How does a binder grip a surface where oily and charged groups lie side by side? On this target, the molybdopterin synthase sulfur carrier subunit from Chloroflexota, hydrophobic strand residues are bordered by loops carrying phenylalanines, a histidine and a glutamate. A 77-residue helical minibinder has to cover the nonpolar parts while accommodating their polar neighbours. Every structure and every effect on binding described here is computed rather than measured.

Target sequence: MNLTVKLFATLKDKAQANQLVLELEQQLPTVQDLLSQIVVQNPSLASSMKSILVAVNHEFAFSEQILGPNDDIAIFPPVSGG

Starting binder sequence: MNKRKIARLVRRLTRVAMKKDGSDSMLYALIVIGRAVKQPPEEFRAVFATEGGFVRSKLKNSPEVQAILDAIEKEAN

Backbone model:
């Protein structure tokens, strides 16, 4: 499954890109599967992934959420506090 | 604090706010609020005070948004 992920804030600088195109081998990939593949393809983002904020179709997404090929996916750097 | 009701209100807030102001900073604020729903009540209240305040100020002319923010605040306190 091919997914496009929009990068926000400092993630753009770390990846030197505004978005990523990833191919996931799973038929029903999760947010967790997506984040794992992002680190594989973009090692410079590895330190950011621990507390990354993921939005799917403009709503906060949990790691278990199943992704579809037409989902609007965005990731944001972690926030301090909380 | 009724987390299920707050989660539904935050989902509604997100849909309405993004239609009115689809900016990156609005999306960020809404996502941070959404993540905080699963956190302890005191953390949610702190996050909502800050990020909800941003949404309230940015969309001050939208009675629908203000009403949703008021409902979330009532449920959180």
């Amino acid at each position: 499954m091919n997914l496009t992920v929009k990068l926000f804030a400092t993630l753009k600088d770390k990846a030197q890109a505004n978005q990523l195109v990833l191919e996931l081998e799973q038929q029903l990939p999760t947010v967790q599967d997506l984040l794992s593949q992002i680190v594989v393809q973009n090692p410079s983002l590895a330190s950011s992934m621990k507390s990354i904020l993921v939005a799917v179709n403009h709503e906060f997404a949990f790691s278990e959420q199943i992704l579809g090929p037409n989902d609007d996916i965005a990731i944001f750097p972690p926030v301090s506090g909380g | 604090m009724n987390k299920r009701k707050i989660a539904r209100l935050v989902r509604r807030l997100t849909r309405v706010a993004m239609k009115k102001d689809g900016s990156d900073s609005m999306l960020y604020a809404l996502i941070v609020i959404g993540r905080a729903v699963k956190q302890p009540p005191e953390e949610f209240r702190a996050v909502f005070a800050t990020e909800g305040g941003f949404v309230r100020s940015k969309l001050k002319n939208s009675p629908e948004v203000q009403a949703i923010l008021d409902a979330i605040e009532k449920e959180a306190n």

## Round 1: position 31

Binder Ile31, on helix 2, rests against target Ala55, Glu59 and Phe60. Does predicted binding get worse or better with isoleucine 31 to valine?

Better, most likely, and Val31 enters the working design. It keeps target Ala55 and Phe60 and exchanges Glu59 for Leu53. One carbon shorter, it may settle more comfortably against the hydrophobic strand.

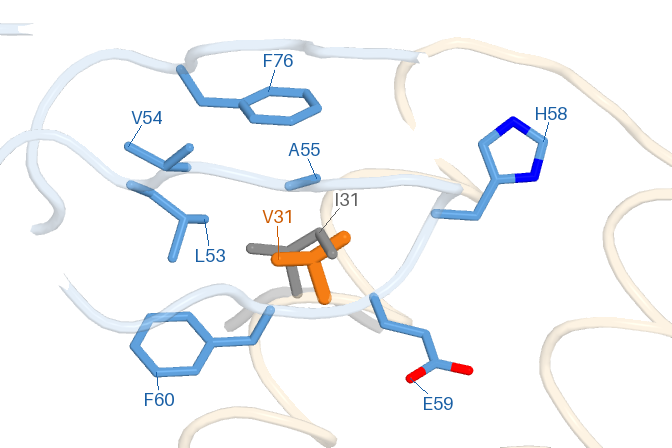
Isoleucine 31 (gray) to valine (orange), with target residues including Leu53, Ala55, Glu59 and Phe60 in blue. Throughout, dashed lines are the polar contacts of just the one model drawn; some don't hold up in repeat predictions, and the text doesn't count them.

## Round 2: positions 24, 27 and 38

Binder Asp24 touches target Phe8 and now pairs with Lys12. Binder Leu27 meets target Phe8, His58 and Phe76, and binder Lys38 meets target Phe62. How does a variant with aspartate 24 to serine, leucine 27 to methionine and lysine 38 to leucine compare with the working design?

It is predicted to bind far more weakly, with no reliable placement on the target. Losing the salt bridge may contribute, though the substitutions cannot be separated.

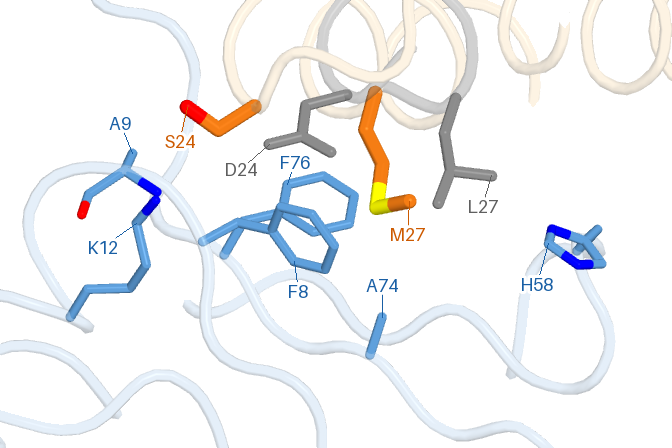
Leucine 27 to methionine and aspartate 24 to serine, with target Phe8, Lys12, His58 and Phe76.

## Round 3: positions 11, 34 and 38

Binder Arg11 lies against target Glu59, Gly34 grazes target Phe60, and Lys38 contacts target Phe62. What should we expect from arginine 11 to asparagine, glycine 34 to methionine and lysine 38 to tyrosine?

Probably much weaker binding, and the modelled complex becomes uncertain. Removing a positive charge near the glutamate could hurt, as could adding bulk where glycine left room.

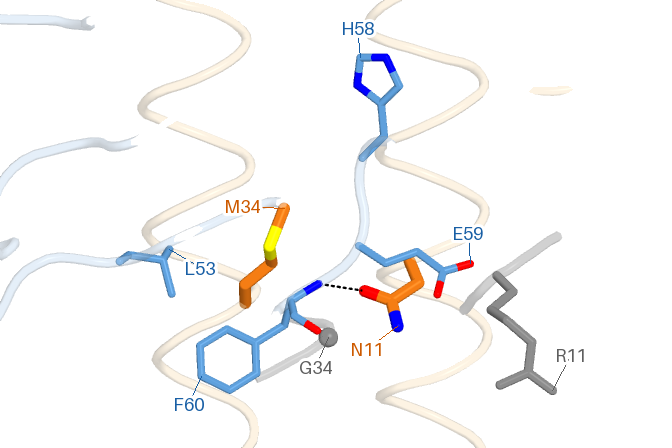
Arginine 11 to asparagine and glycine 34 to methionine, with target Glu59 and Phe60.

## Round 4: positions 18, 31 and 38

Binder Met18 brushes target His58, Val31 covers target Leu53, Ala55 and Phe60, and Lys38 reaches target Phe62. What is the call on methionine 18 to alanine, valine 31 to alanine and lysine 38 to glutamate: keep, cut or indifferent?

Cut, because predicted binding worsens sharply. No dependable pose emerges. Two truncations remove nonpolar surface and the third substitution reverses a charge, so there are several plausible causes.

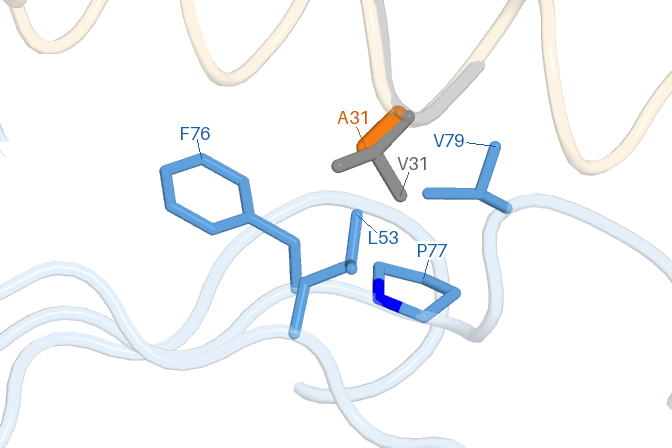
Valine 31 to alanine, the old binder overlaid on the new pose, with target Leu53, Phe76 and Val79.

## Round 5: positions 24, 27 and 35

Binder Asp24 and Leu27 share target Phe8, while binder Arg35 lies across target Leu53 and Phe60. Is binding gained or reduced with aspartate 24 to tyrosine, leucine 27 to glutamine and arginine 35 to valine?

Greatly reduced, in the prediction, and the new contacts cannot be trusted. The variant gives up an acid, a hydrophobic side chain and a long basic one, any of which could matter.

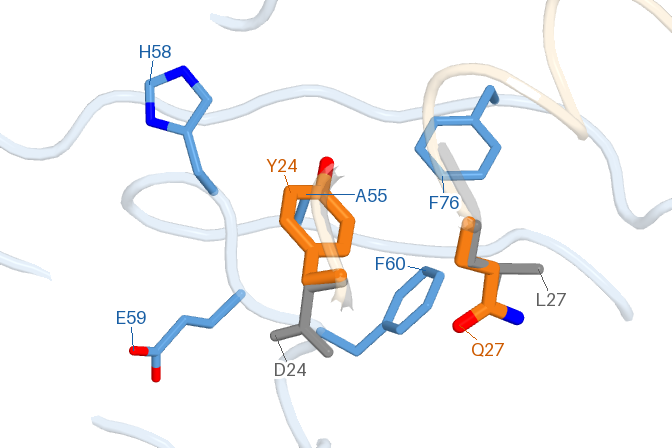
Aspartate 24 to tyrosine and leucine 27 to glutamine, the old binder overlaid on the new pose, with target His58, Phe60 and Phe76.

## Round 6: position 27

Binder Leu27 sits among the rings of target Phe8, His58 and Phe76. Does leucine 27 to phenylalanine do anything to binding at all?

Yes, it severely weakens predicted binding, leaving no convincing pose. Another ring might seem a natural match for this aromatic cluster, but the space probably cannot take one so large and rigid.

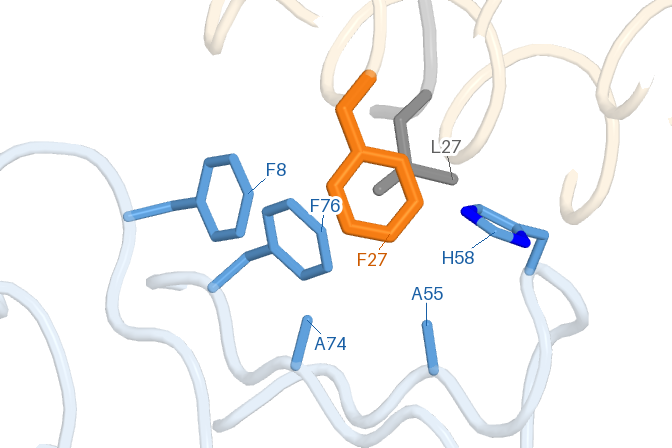
Leucine 27 to phenylalanine, with target Phe8, His58 and Phe76.

## Round 7: position 24

Binder Asp24 contacts target Phe8 and forms a salt bridge with target Lys12. Does binding get worse or better with aspartate 24 to leucine?

Much worse, the prediction says, and the binder's placement becomes doubtful. Leucine could suit the phenylalanine but cannot pair with the lysine, which suggests that charge matters here.

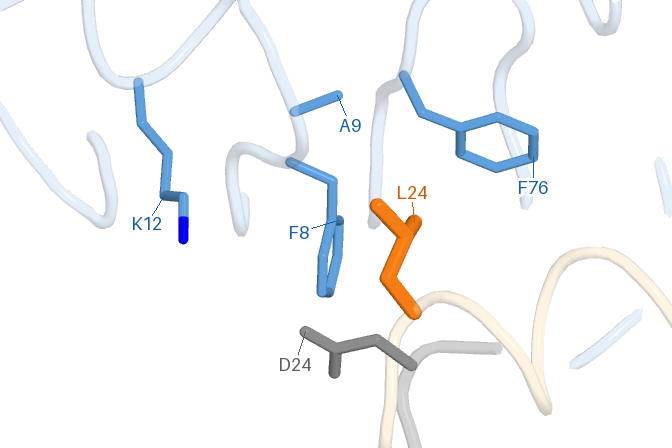
Aspartate 24 to leucine, with target Phe8 and Lys12.

## Round 8: position 24 again

The working design still holds Asp24 against target Phe8 and Lys12. How does the aspartate 24 to glutamate variant bind by comparison?

It is predicted to bind more tightly, and Glu24 is carried forward. Both the ring contact and the salt bridge persist, so the contacts alone do not explain the gain. The extra methylene may let the acid reach its partner more easily.

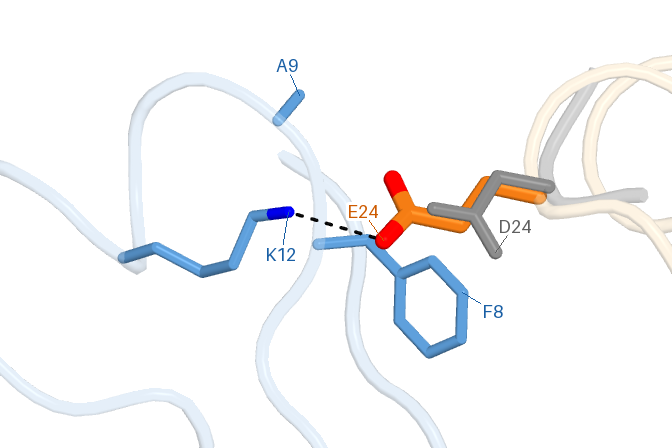
Aspartate 24 to glutamate, with target Phe8, Ala9 and Lys12.

## Round 9: position 27 beside Glu24

With Glu24 a helical turn away, binder Leu27 still touches target Phe8, His58 and Phe76. What would leucine 27 to phenylalanine be expected to do to binding now?

Probably weaken it greatly. Again no trustworthy complex is modelled, so the apparent misfit holds with either acid at position 24.

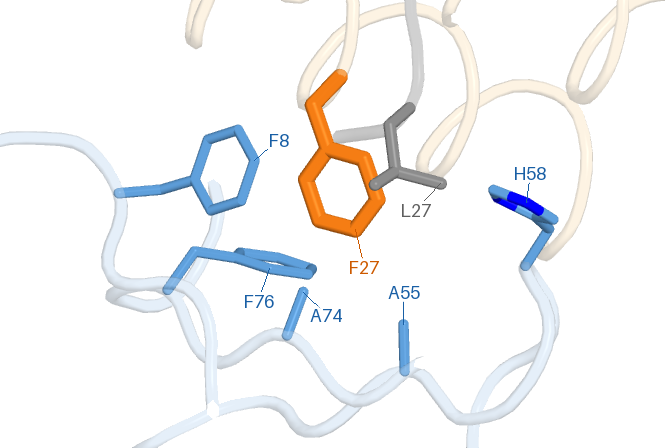
Leucine 27 to phenylalanine, with target Phe8, Ala55, His58, Ala74 and Phe76.

## Round 10: positions 24, 28 and 31

Binder Glu24 pairs with target Lys12, Tyr28 covers target Leu53, Phe76 and Val79, and Val31 meets target Leu53, Ala55 and Phe60. Should we keep or cut glutamate 24 to tryptophan, tyrosine 28 to threonine and valine 31 to lysine?

Cut, as computed binding falls steeply and the pose is unresolved. Losing the salt bridge, removing a broad ring and placing a charge on a hydrophobic patch could each be costly.

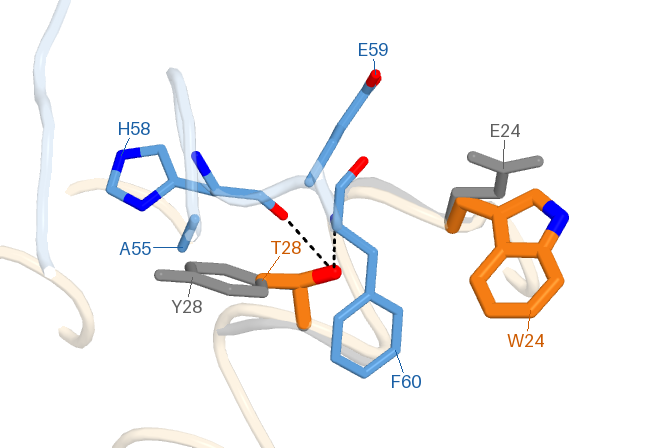
Tyrosine 28 to threonine and glutamate 24 to tryptophan, the old binder overlaid on the new pose, with target His58, Glu59 and Phe60.

## Round 11: positions 27, 38 and 71

Binder Leu27 contacts target Phe8, His58 and Phe76, and Lys38 contacts target Phe62. Ala71, on binder helix 4, has no consistent target partner. Is binding gained or reduced with leucine 27 to histidine, lysine 38 to tyrosine and alanine 71 to serine?

Gained, by prediction, and all three join the working design. His27 retains target His58 and Phe76 but loses Phe8, Tyr38 reaches both target Phe60 and Phe62, and Ser71 makes no lasting contact. The tyrosine's wider aromatic packing is a plausible cause, though this round does not isolate it.

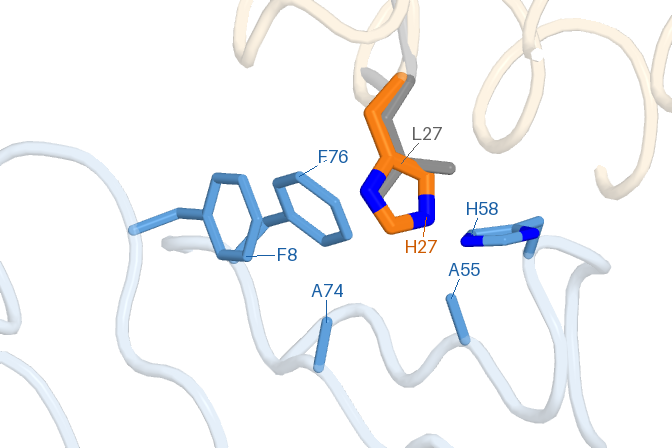
Leucine 27 to histidine, with target Phe8, His58 and Phe76.

## Round 12: position 31

Binder Val31 now nestles against target Leu53, Ala55, Phe60 and Phe76. Does valine 31 to methionine affect binding at all?

Yes, it weakens predicted binding drastically, and no credible pose remains. Since valine also outperforms isoleucine, the likely explanation is limited room.

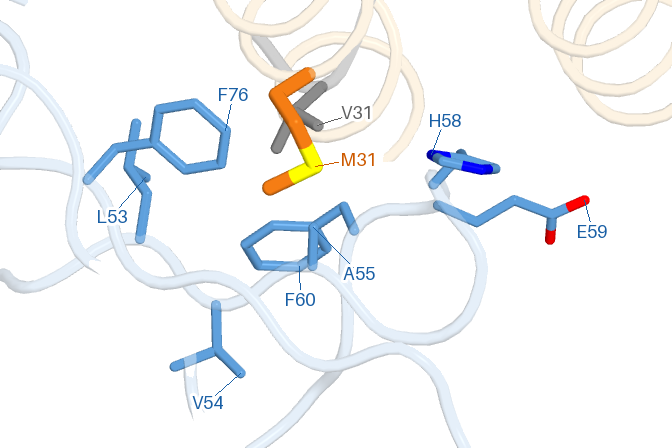
Valine 31 to methionine, with target Leu53, Ala55, Phe60 and Phe76.

## Round 13: position 38

Binder Tyr38 spans target Phe60 and Phe62. Does predicted binding get worse or better with tyrosine 38 to isoleucine?

Worse, most likely, so Tyr38 stays. Ile38 touches only target Phe62. Elsewhere, binder Tyr28 gains a hydrogen bond to the backbone of target Val79, while binder Arg35 loses contact with that valine. A broad ring seems to cover the two phenylalanines better than a short branched chain.

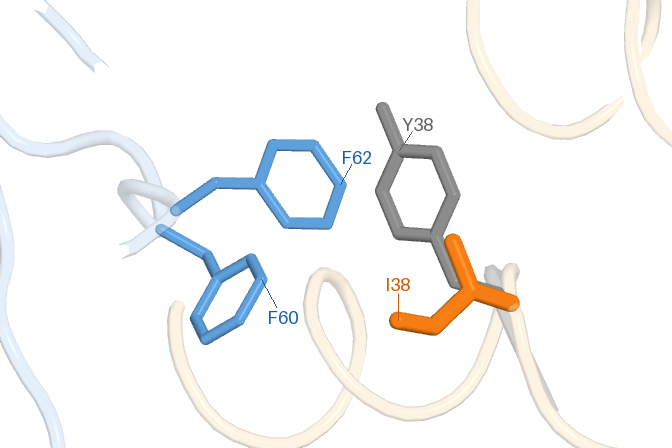
Tyrosine 38 to isoleucine, with target Phe60 and Phe62.

## Round 14: positions 11, 24 and 34

Binder Arg11 meets target Glu59, Glu24 engages target Phe8 and Lys12, and Gly34 skims target Phe60. How does the design bind after arginine 11 to glutamine, glutamate 24 to histidine and glycine 34 to tyrosine?

Far more weakly than the working design, as modelled, and without a settled pose. Lost charge complementarity and crowding at position 34 are both possible reasons.

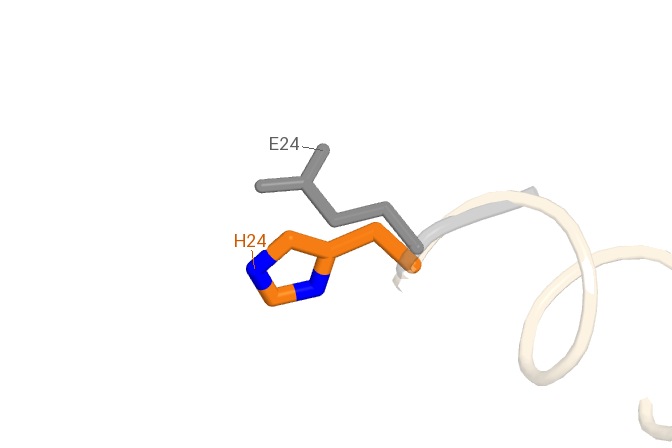
Glutamate 24 to histidine, the old binder overlaid on the new pose.

## Round 15: position 27

Binder His27 leans on target His58 and Phe76. What would you expect histidine 27 to leucine to do to binding, if anything?

Probably strengthen it, according to the prediction, and Leu27 returns to the working design. It regains target Phe8, likely filling the aromatic cluster better. This suggests that round 11 improved despite the histidine.

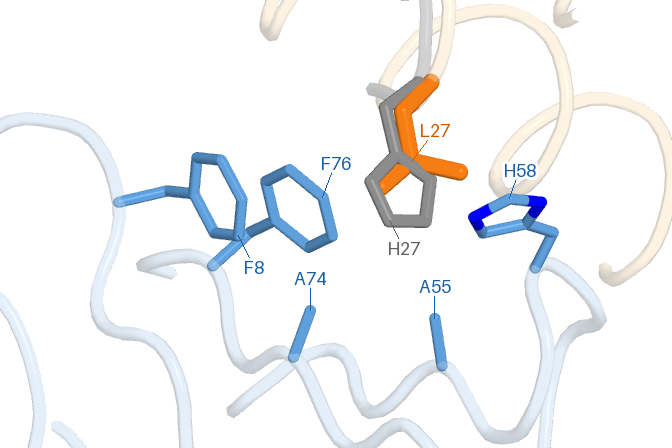
Histidine 27 to leucine, with target Phe8, His58 and Phe76.

## Round 16: position 18

Met18, on binder helix 1, rests on target His58. What is the call on methionine 18 to tyrosine: keep, cut or indifferent?

Cut, since computed binding worsens. Tyr18 touches the same histidine, so the contacts offer no explanation. Flexible methionine may simply adapt better to this loop.

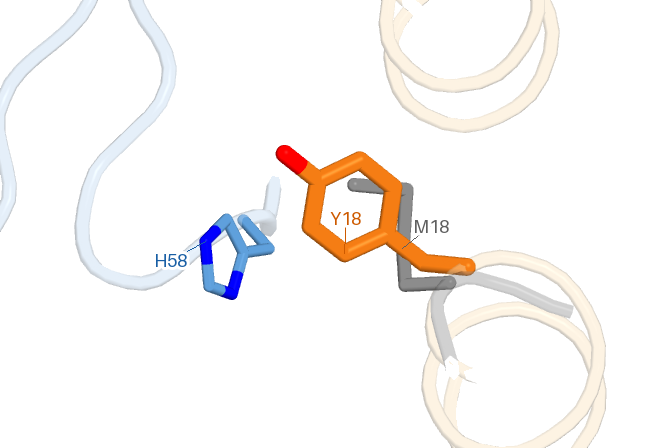
Methionine 18 to tyrosine, with target His58.

## Round 17: position 35

Binder Arg35 stretches over target Leu53 and Phe60. Is binding gained or reduced with arginine 35 to leucine?

Heavily reduced, in the prediction, with no reliable pose to inspect. Although both partners are hydrophobic, leucine may lack the necessary reach, or the flat, charged tip that lets arginine interact favorably with rings.

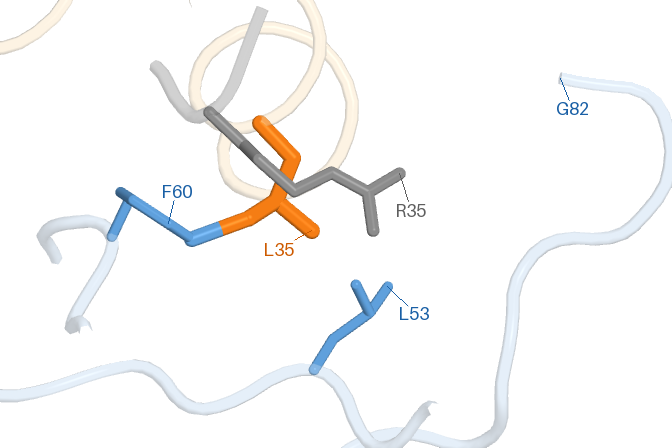
Arginine 35 to leucine, with target Leu53, Phe60 and Gly82.

## What does this target want from a binder?

The best design is that of round 15, predicted to bind far better than the start. It carries aspartate 24 to glutamate, isoleucine 31 to valine, lysine 38 to tyrosine and alanine 71 to serine.

Final binder sequence: MNKRKIARLVRRLTRVAMKKDGSESMLYALVVIGRAVYQPPEEFRAVFATEGGFVRSKLKNSPEVQAILDSIEKEAN

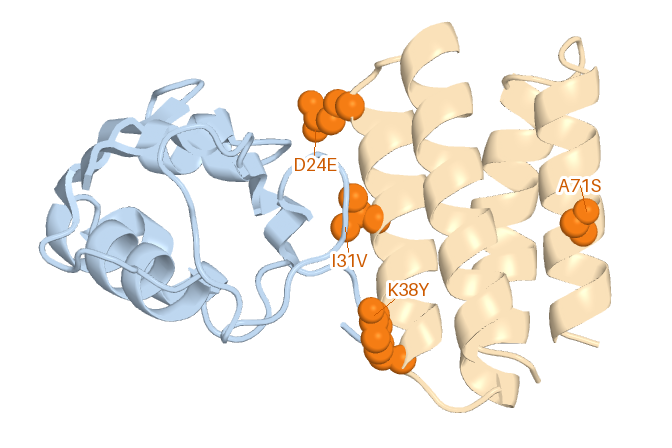
The final complex, target pale blue and binder pale orange, with side chains that differ from the start as orange spheres.

The predictions favor an interface carried by binder helix 2. Position 24 wants an acid beside target Lys12, preferably glutamate. Position 27 does best with leucine among the target's rings, and position 31 with compact valine over target Leu53 and Ala55. Arginine is favored at 35, and tyrosine at 38, where it spans target Phe60 and Phe62.

Binder Tyr28 covers further hydrophobic surface, though it is never varied alone. From helix 1, Arg11 meets target Glu59, while Thr14 and Met18 meet target His58. Binder Ser71 has no demonstrated role.

The predictions disfavor losing the acid at 24, enlarging 27 or 31, and placing leucine at 35, isoleucine at 38 or tyrosine at 18. Bulk at 34 is suspect too, but appears only alongside other substitutions. Even on this oily surface, matching size and charge seems to count for more than adding hydrophobicity.